Tuning an antibody Fv against a Dickeya helix-turn-helix protein

The target was a helix-turn-helix domain-containing protein from Dickeya: MKFHDDIVMDLKKWIASNLSEKIVIDVISERSGYSKWYVQRLFRKVTGITLATYVRQQRLSKASCELINTNHTIAYIALQNGFADQQTFHRVFARYYKQAPSKWRKNQSAGRG

The starting Fv, numbered sequentially along each chain, was: VH: QVQLTESGPGLVAPSQSLSITCTVSGFSLTDYALHWVRQPPGKGLEWLVVISFGGSTGYNSALKSRLSISKDNSKSQVFLKMNSLQTDDTAMYYCARGYGTSYWGQGTTLTVSS VL: DIELTQSPATLSVTPGDSVSLSCRASQSVGNVLHWYQQKSHESPRLLIKYASELESGIPSRFSGSGSGTDFTLSINSVETEDFGMYFCQQTYSPPYTFGGGTKLEIK

All structures and binding effects described here came from computational prediction, and none was measured.

The first variant carried heavy-chain A33N, and its predicted binding was weakened relative to the parent, the best design so far. In CDR-H1, A33 had formed a backbone-to-backbone hydrogen bond with target E30. The variant could not be placed reliably on the target, but such a close approach of two backbones may have left little room for a larger, polar side chain.

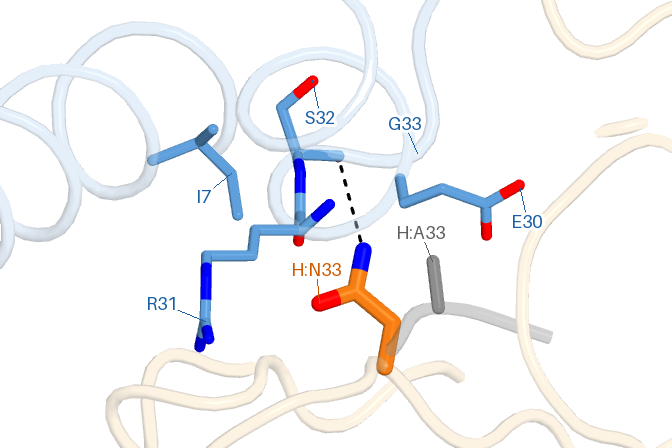
Heavy-chain A33N near target E30, R31 and S32, with the old side chain gray, the new one orange and target residues blue. Each close-up shows one of several predicted models, with close polar atoms joined by dashes; some don't hold up in repeat predictions, and the text doesn't count them.

With heavy-chain A33D on the binder, predicted affinity decreased sharply relative to the parent. Again no dependable bound structure emerged. Aspartate is about the size of asparagine, so the greater loss suggested an added penalty for bringing negative charge close to target E30.

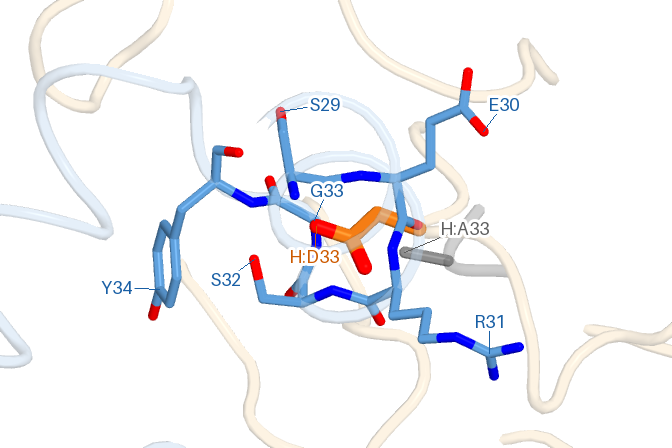
Heavy-chain A33D, laid onto the parent's pose, beside target S29 through Y34.

Computed affinity after heavy-chain F53M with light-chain Y92D and P94A stood far below that of the parent. Heavy-chain F53 had rested against target D10, L11, W14 and R31, with a backbone hydrogen bond to R31. Light-chain Y92 had engaged target R41, and light-chain P94 had met target Y34 and Y38. The new contacts were uncertain. Removing two aromatic rings probably cost packing, although no single swap could be blamed.

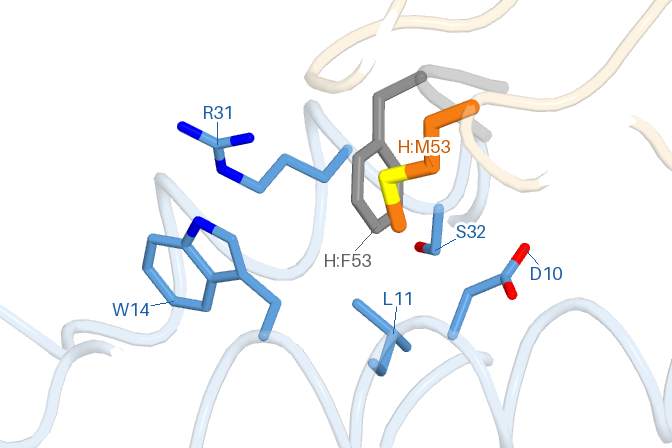
Heavy-chain F53M among target D10, L11, W14 and R31.

When light-chain P94G was introduced, predicted binding was left essentially unchanged, and the parent was kept. Proline had lain against target Y34 and Y38, whereas glycine only grazed Y38. Neighbours may have compensated, since light-chain Y96 gained contact with target Y38 and light-chain Y50 formed a hydrogen bond to the backbone of target K36.

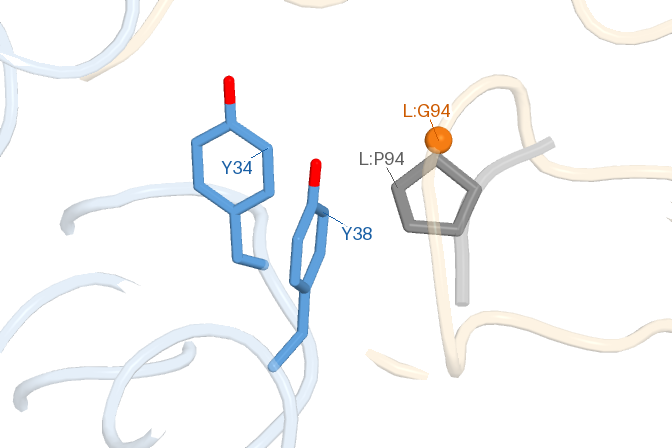
Light-chain P94G beside target Y34 and Y38.

For light-chain P94G combined with Y96P, the prediction was binding about equal to the parent's. Glycine again only brushed target Y38. The proline made no consistent contact, giving up the tyrosine's packing against target Y34 and its hydrogen bond to the backbone of target S35. The contacts did not explain why these losses were tolerated, and neither swap was retained.

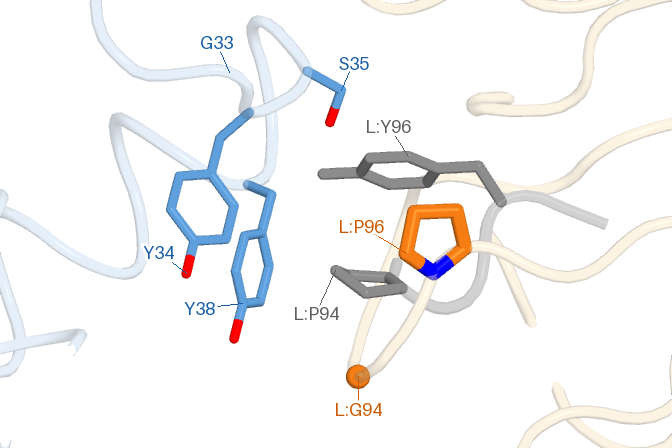
Light-chain P94G and Y96P near target Y34, S35 and Y38.

The heavy-chain Y32E variant had decreased predicted affinity relative to the parent. The tyrosine had leaned on target E30, and the position of its replacement could not be established. Glutamate likely exchanged a useful packing surface for charge repulsion, echoing the result with aspartate at the next position.

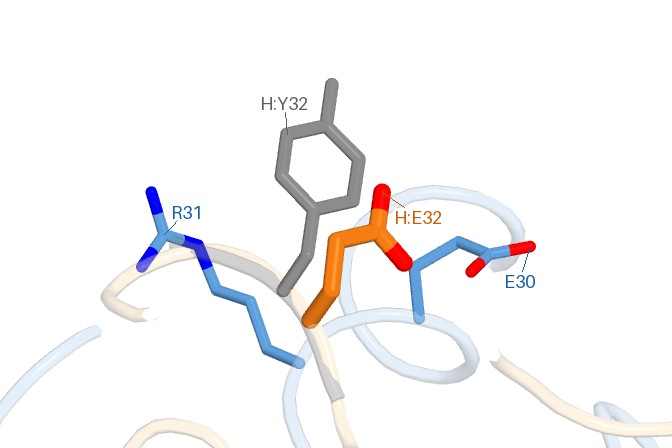
Heavy-chain Y32E beside target E30 and R31.

Modelled affinity after heavy-chain D31G with light-chain Y92P and Y96L stood below that of the parent. Heavy-chain D31 had formed a salt bridge with target R31, which glycine cannot make. Light-chain Y92 had contacted target R41, and light-chain Y96 had contacted target Y34 and S35. Loss of the charge pair was a plausible cause, but with three swaps and no trustworthy bound model it could not be singled out.

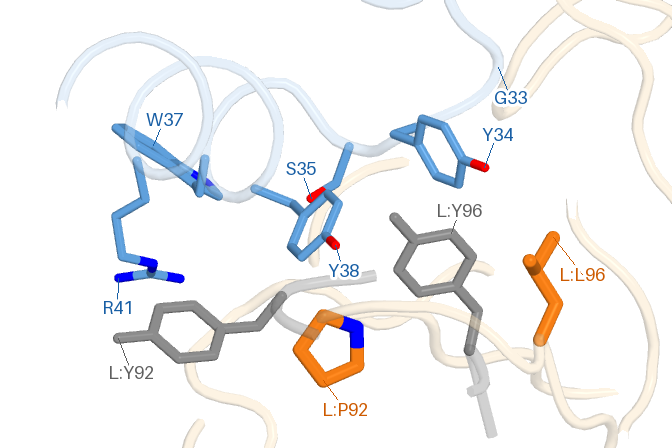
Light-chain Y92P and Y96L near target Y34, S35 and R41.

When heavy-chain G54Y and S56I were introduced together, predicted binding was greatly weakened. In CDR-H2, G54 had only skimmed target D10, while S56 had sat against target I7. Two bulky side chains may have crowded a loop lying close to this target helix, though the variant's placement was too uncertain to show it.

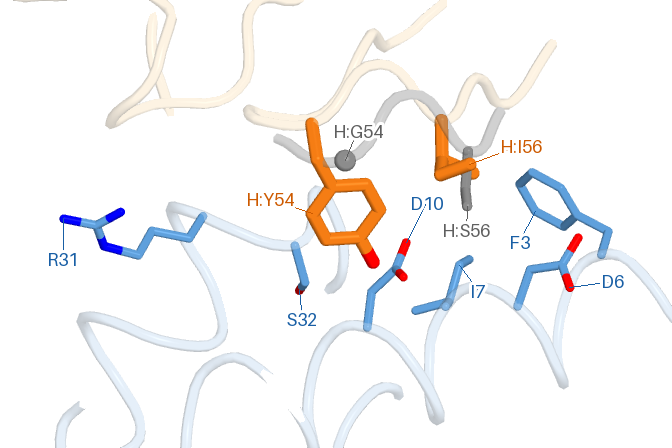
Heavy-chain G54Y and S56I near target D6, I7 and D10.

Pairing heavy-chain F53Y with light-chain P94V gave a prediction of much weaker binding than the parent's. No reliable complex was obtained. Tyrosine added a hydroxyl to the ring that had met target L11 and W14, and burying an unpaired polar group is generally costly. Valine, however, might also have fitted poorly where proline had met target Y34 and Y38, so the cause remained open.

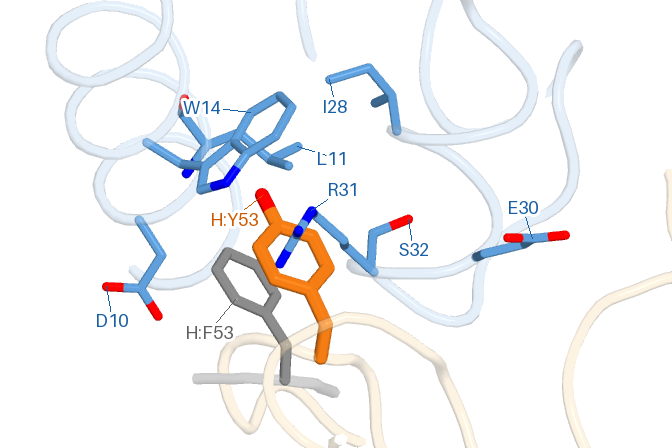
Heavy-chain F53Y, laid onto the parent's pose, among target D10, L11, W14 and R31.

With heavy-chain G54R and light-chain T91V and Y96H on the binder, predicted affinity increased, and this variant became the parent. Heavy-chain R54 reached target D10 and formed a salt bridge where glycine had made only glancing contact. Light-chain V91 kept the backbone hydrogen bond to target S35. Light-chain H96 still lay against target Y34 but lacked the tyrosine's bond to the backbone of target S35.

Elsewhere in the heavy chain, H35 gained a hydrogen bond to the backbone of target G33, V50 gained contact with target Y34, and F53 lost contact with target D10. The new charge pair was an attractive explanation for the gain, but none of the three swaps was tested alone.

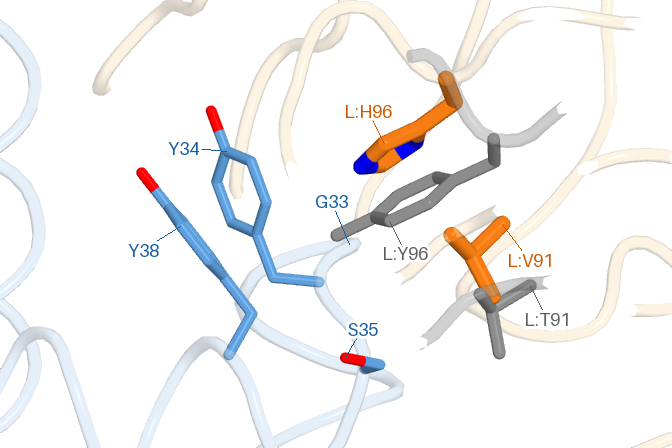
Light-chain T91V and Y96H near target G33, Y34, S35 and Y38.

Expected affinity after heavy-chain S52T stood below that of the new parent. Threonine preserved serine's contact with target S32 and added a hydrogen bond to target D10. However, heavy-chain S56 came away from target I7, and light-chain Y92 lost its backbone bond to target R41. The extra methyl group may have shifted the fit enough to outweigh the local gain.

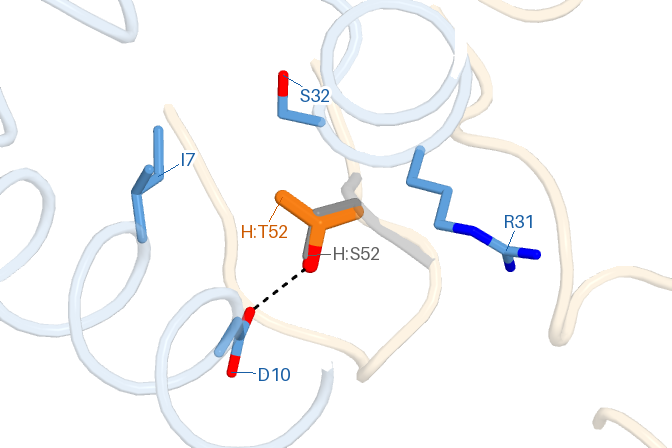
Heavy-chain S52T near target I7, D10 and S32.

When heavy-chain S52V and light-chain N31M were introduced, computed binding was severely weakened. The serine had adjoined target S32, whereas the asparagine had made only marginal contact with target W37. The new side chains could not be located with confidence. Valine branches close to the backbone, as threonine does, so crowding would fit both results at heavy-chain position 52, although methionine may have contributed.

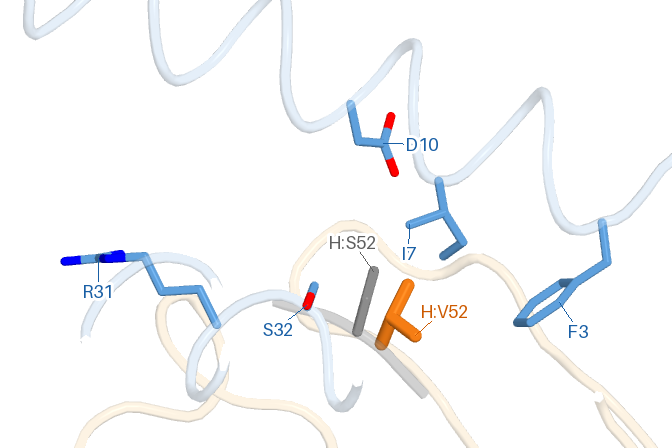
Heavy-chain S52V near target I7, D10, R31 and S32.

For heavy-chain V50I, the prediction was weakened binding relative to the parent. Valine had fitted against target Y34, and the isoleucine variant gave no convincing bound arrangement. Because both residues are hydrophobic and branched, the loss suggested that this site had little room for even one more carbon.

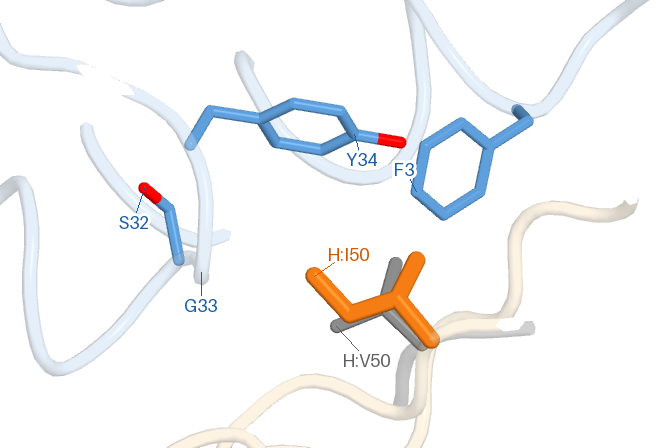
Heavy-chain V50I beside target S32, G33 and Y34.

The light-chain P94F variant showed decreased modelled affinity relative to the parent. Like proline, phenylalanine met target Y34 and Y38, but contacts changed across the heavy chain. There F53 gained target I7 and D10, while T30 lost its backbone bond to target R31, V50 left target Y34, and S56 left target D6. The larger ring may have nudged the target out of its better seating.

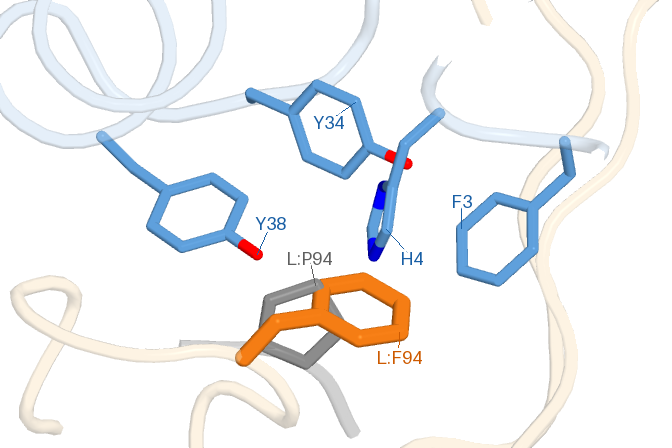
Light-chain P94F near target F3, H4, Y34 and Y38.

Predicted affinity after heavy-chain Y99S stood above that of the parent, and the swap was carried forward. In CDR-H3, tyrosine had covered target S29, G33 and Y34. Serine kept those contacts and added hydrogen bonds to target S29 and E30. Its short side chain apparently placed a hydroxyl where the end of the target helix could use it, which the long tyrosine had not done.

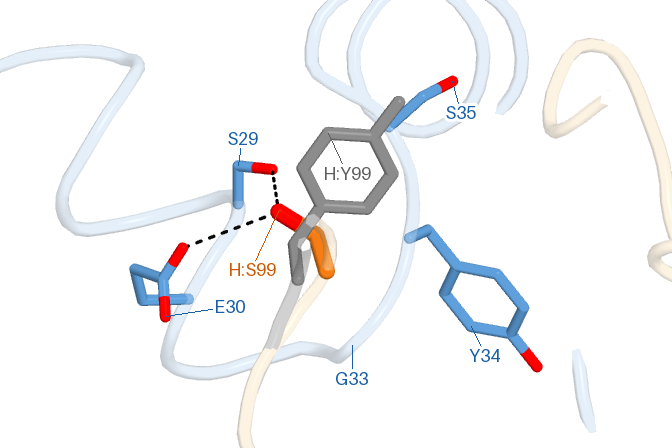
Heavy-chain Y99S near target S29, E30, G33 and Y34.

When heavy-chain Y32K and light-chain V32D were introduced, predicted binding was improved, and both swaps joined the parent. Light-chain D32 retained valine's packing against target W37 while adding a hydrogen bond to target S35 and a salt bridge with target R41. Heavy-chain K32 gave up tyrosine's packing against target E30 and only brushed target E30 and R31.

Meanwhile, heavy-chain R97 gained a salt bridge with target E30, and heavy-chain S99 lost its packing against target S29 and G33. Better charge matching on both chains probably accounted for the gain, but the share owed to each swap was unknown.

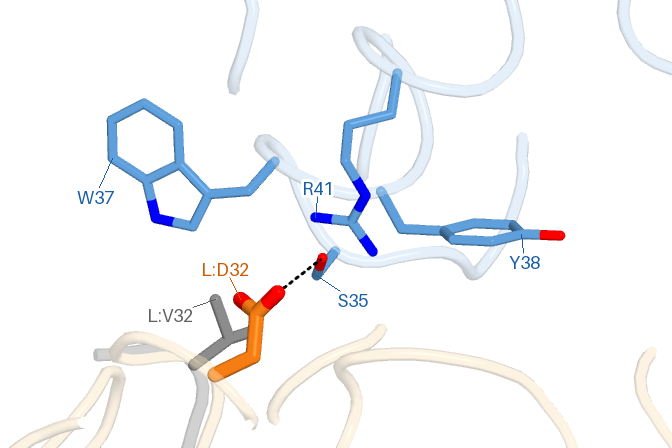
Light-chain V32D near target S35, W37 and R41.

Light-chain P94E gave a prediction of weaker binding than the parent's. Glutamate stayed against target Y34 and hydrogen-bonded to it, but lost proline's contact with target Y38. Neighbouring light-chain S93 also came away from Y38. A flexible, charged side chain seemed a poor substitute for compact proline beside these aromatic rings.

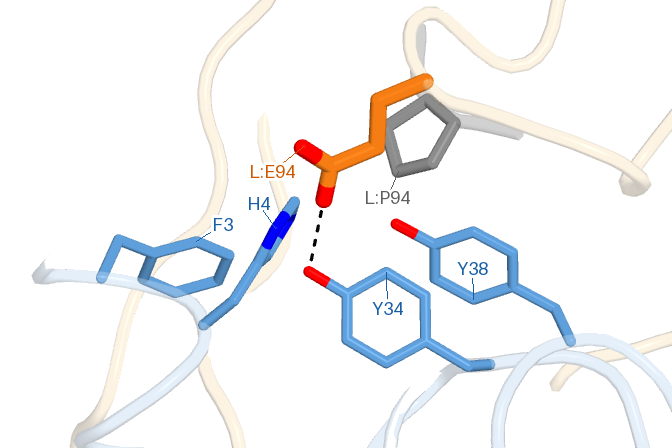
Light-chain P94E near target F3, H4, Y34 and Y38.

With heavy-chain T57A on the binder, computed affinity roughly matched the parent's, and the swap was not kept. Threonine and alanine each made only faint contact with target F3, consistent with a position at the edge of the interface. Heavy-chain S52 lost its packing against target S32 without evident cost.

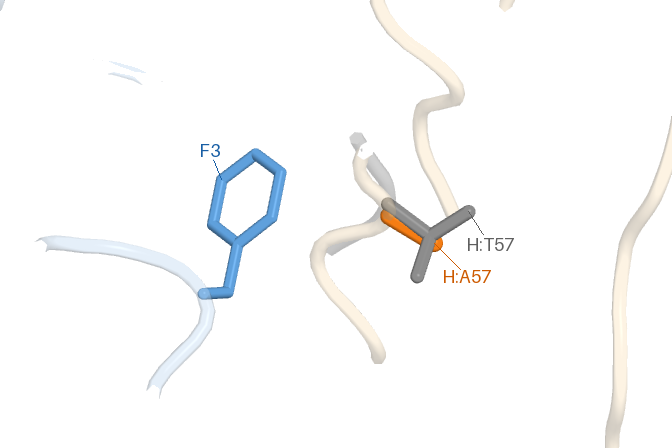
Heavy-chain T57A beside target F3.

The best design overall carried heavy-chain Y32K, G54R and Y99S with light-chain V32D, T91V and Y96H. It was predicted to bind far better than the starting Fv, and its interface was modelled with moderate confidence.

Its sequence was: VH: QVQLTESGPGLVAPSQSLSITCTVSGFSLTDKALHWVRQPPGKGLEWLVVISFRGSTGYNSALKSRLSISKDNSKSQVFLKMNSLQTDDTAMYYCARGSGTSYWGQGTTLTVSS VL: DIELTQSPATLSVTPGDSVSLSCRASQSVGNDLHWYQQKSHESPRLLIKYASELESGIPSRFSGSGSGTDFTLSINSVETEDFGMYFCQQVYSPPHTFGGGTKLEIK

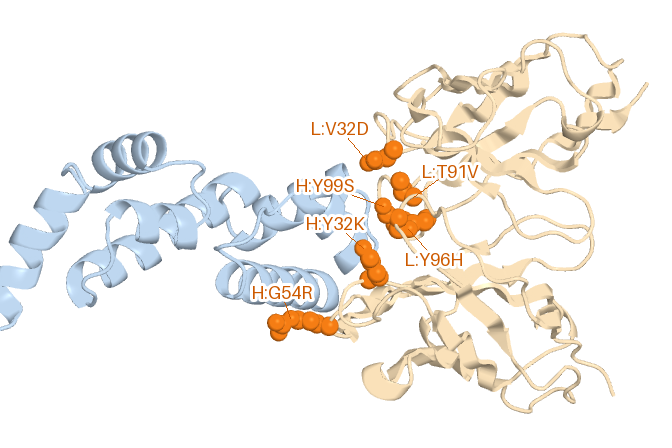
The whole final complex, with the target pale blue, the binder pale orange and side chains that differ from the start as orange spheres.

Taken together, the predictions favored a close fit around target S29 through S35, flanked by complementary charges. In the heavy chain, T30, A33, H35 and F53 supplied hydrogen bonds to this stretch, and the nonpolar ring of F53 lay against target L11 and W14. Small heavy-chain residues suited the close approach: alanine at 33, valine at 50, and serine at 52 and 99. Around them, heavy-chain D31 paired with target R31, heavy-chain R97 with target E30, and light-chain D32 with target R41. Heavy-chain R54 remained against target D10, although its salt bridge was absent from the final model. Light-chain Y50, Y92, P94 and H96 offered rings to the target surface running from Y34 to R41.

The predictions disfavored acidic residues at heavy-chain 32 and 33, added bulk at heavy-chain 33, 50 and 52, and phenylalanine or glutamate at light-chain 94, where glycine had been tolerated. Replacing heavy-chain D31 or F53, or placing tyrosine and isoleucine at heavy-chain 54 and 56, also fared poorly, though only combined swaps tested these. New hydrogen bonds were not enough by themselves, and were favored when the surrounding fit largely survived.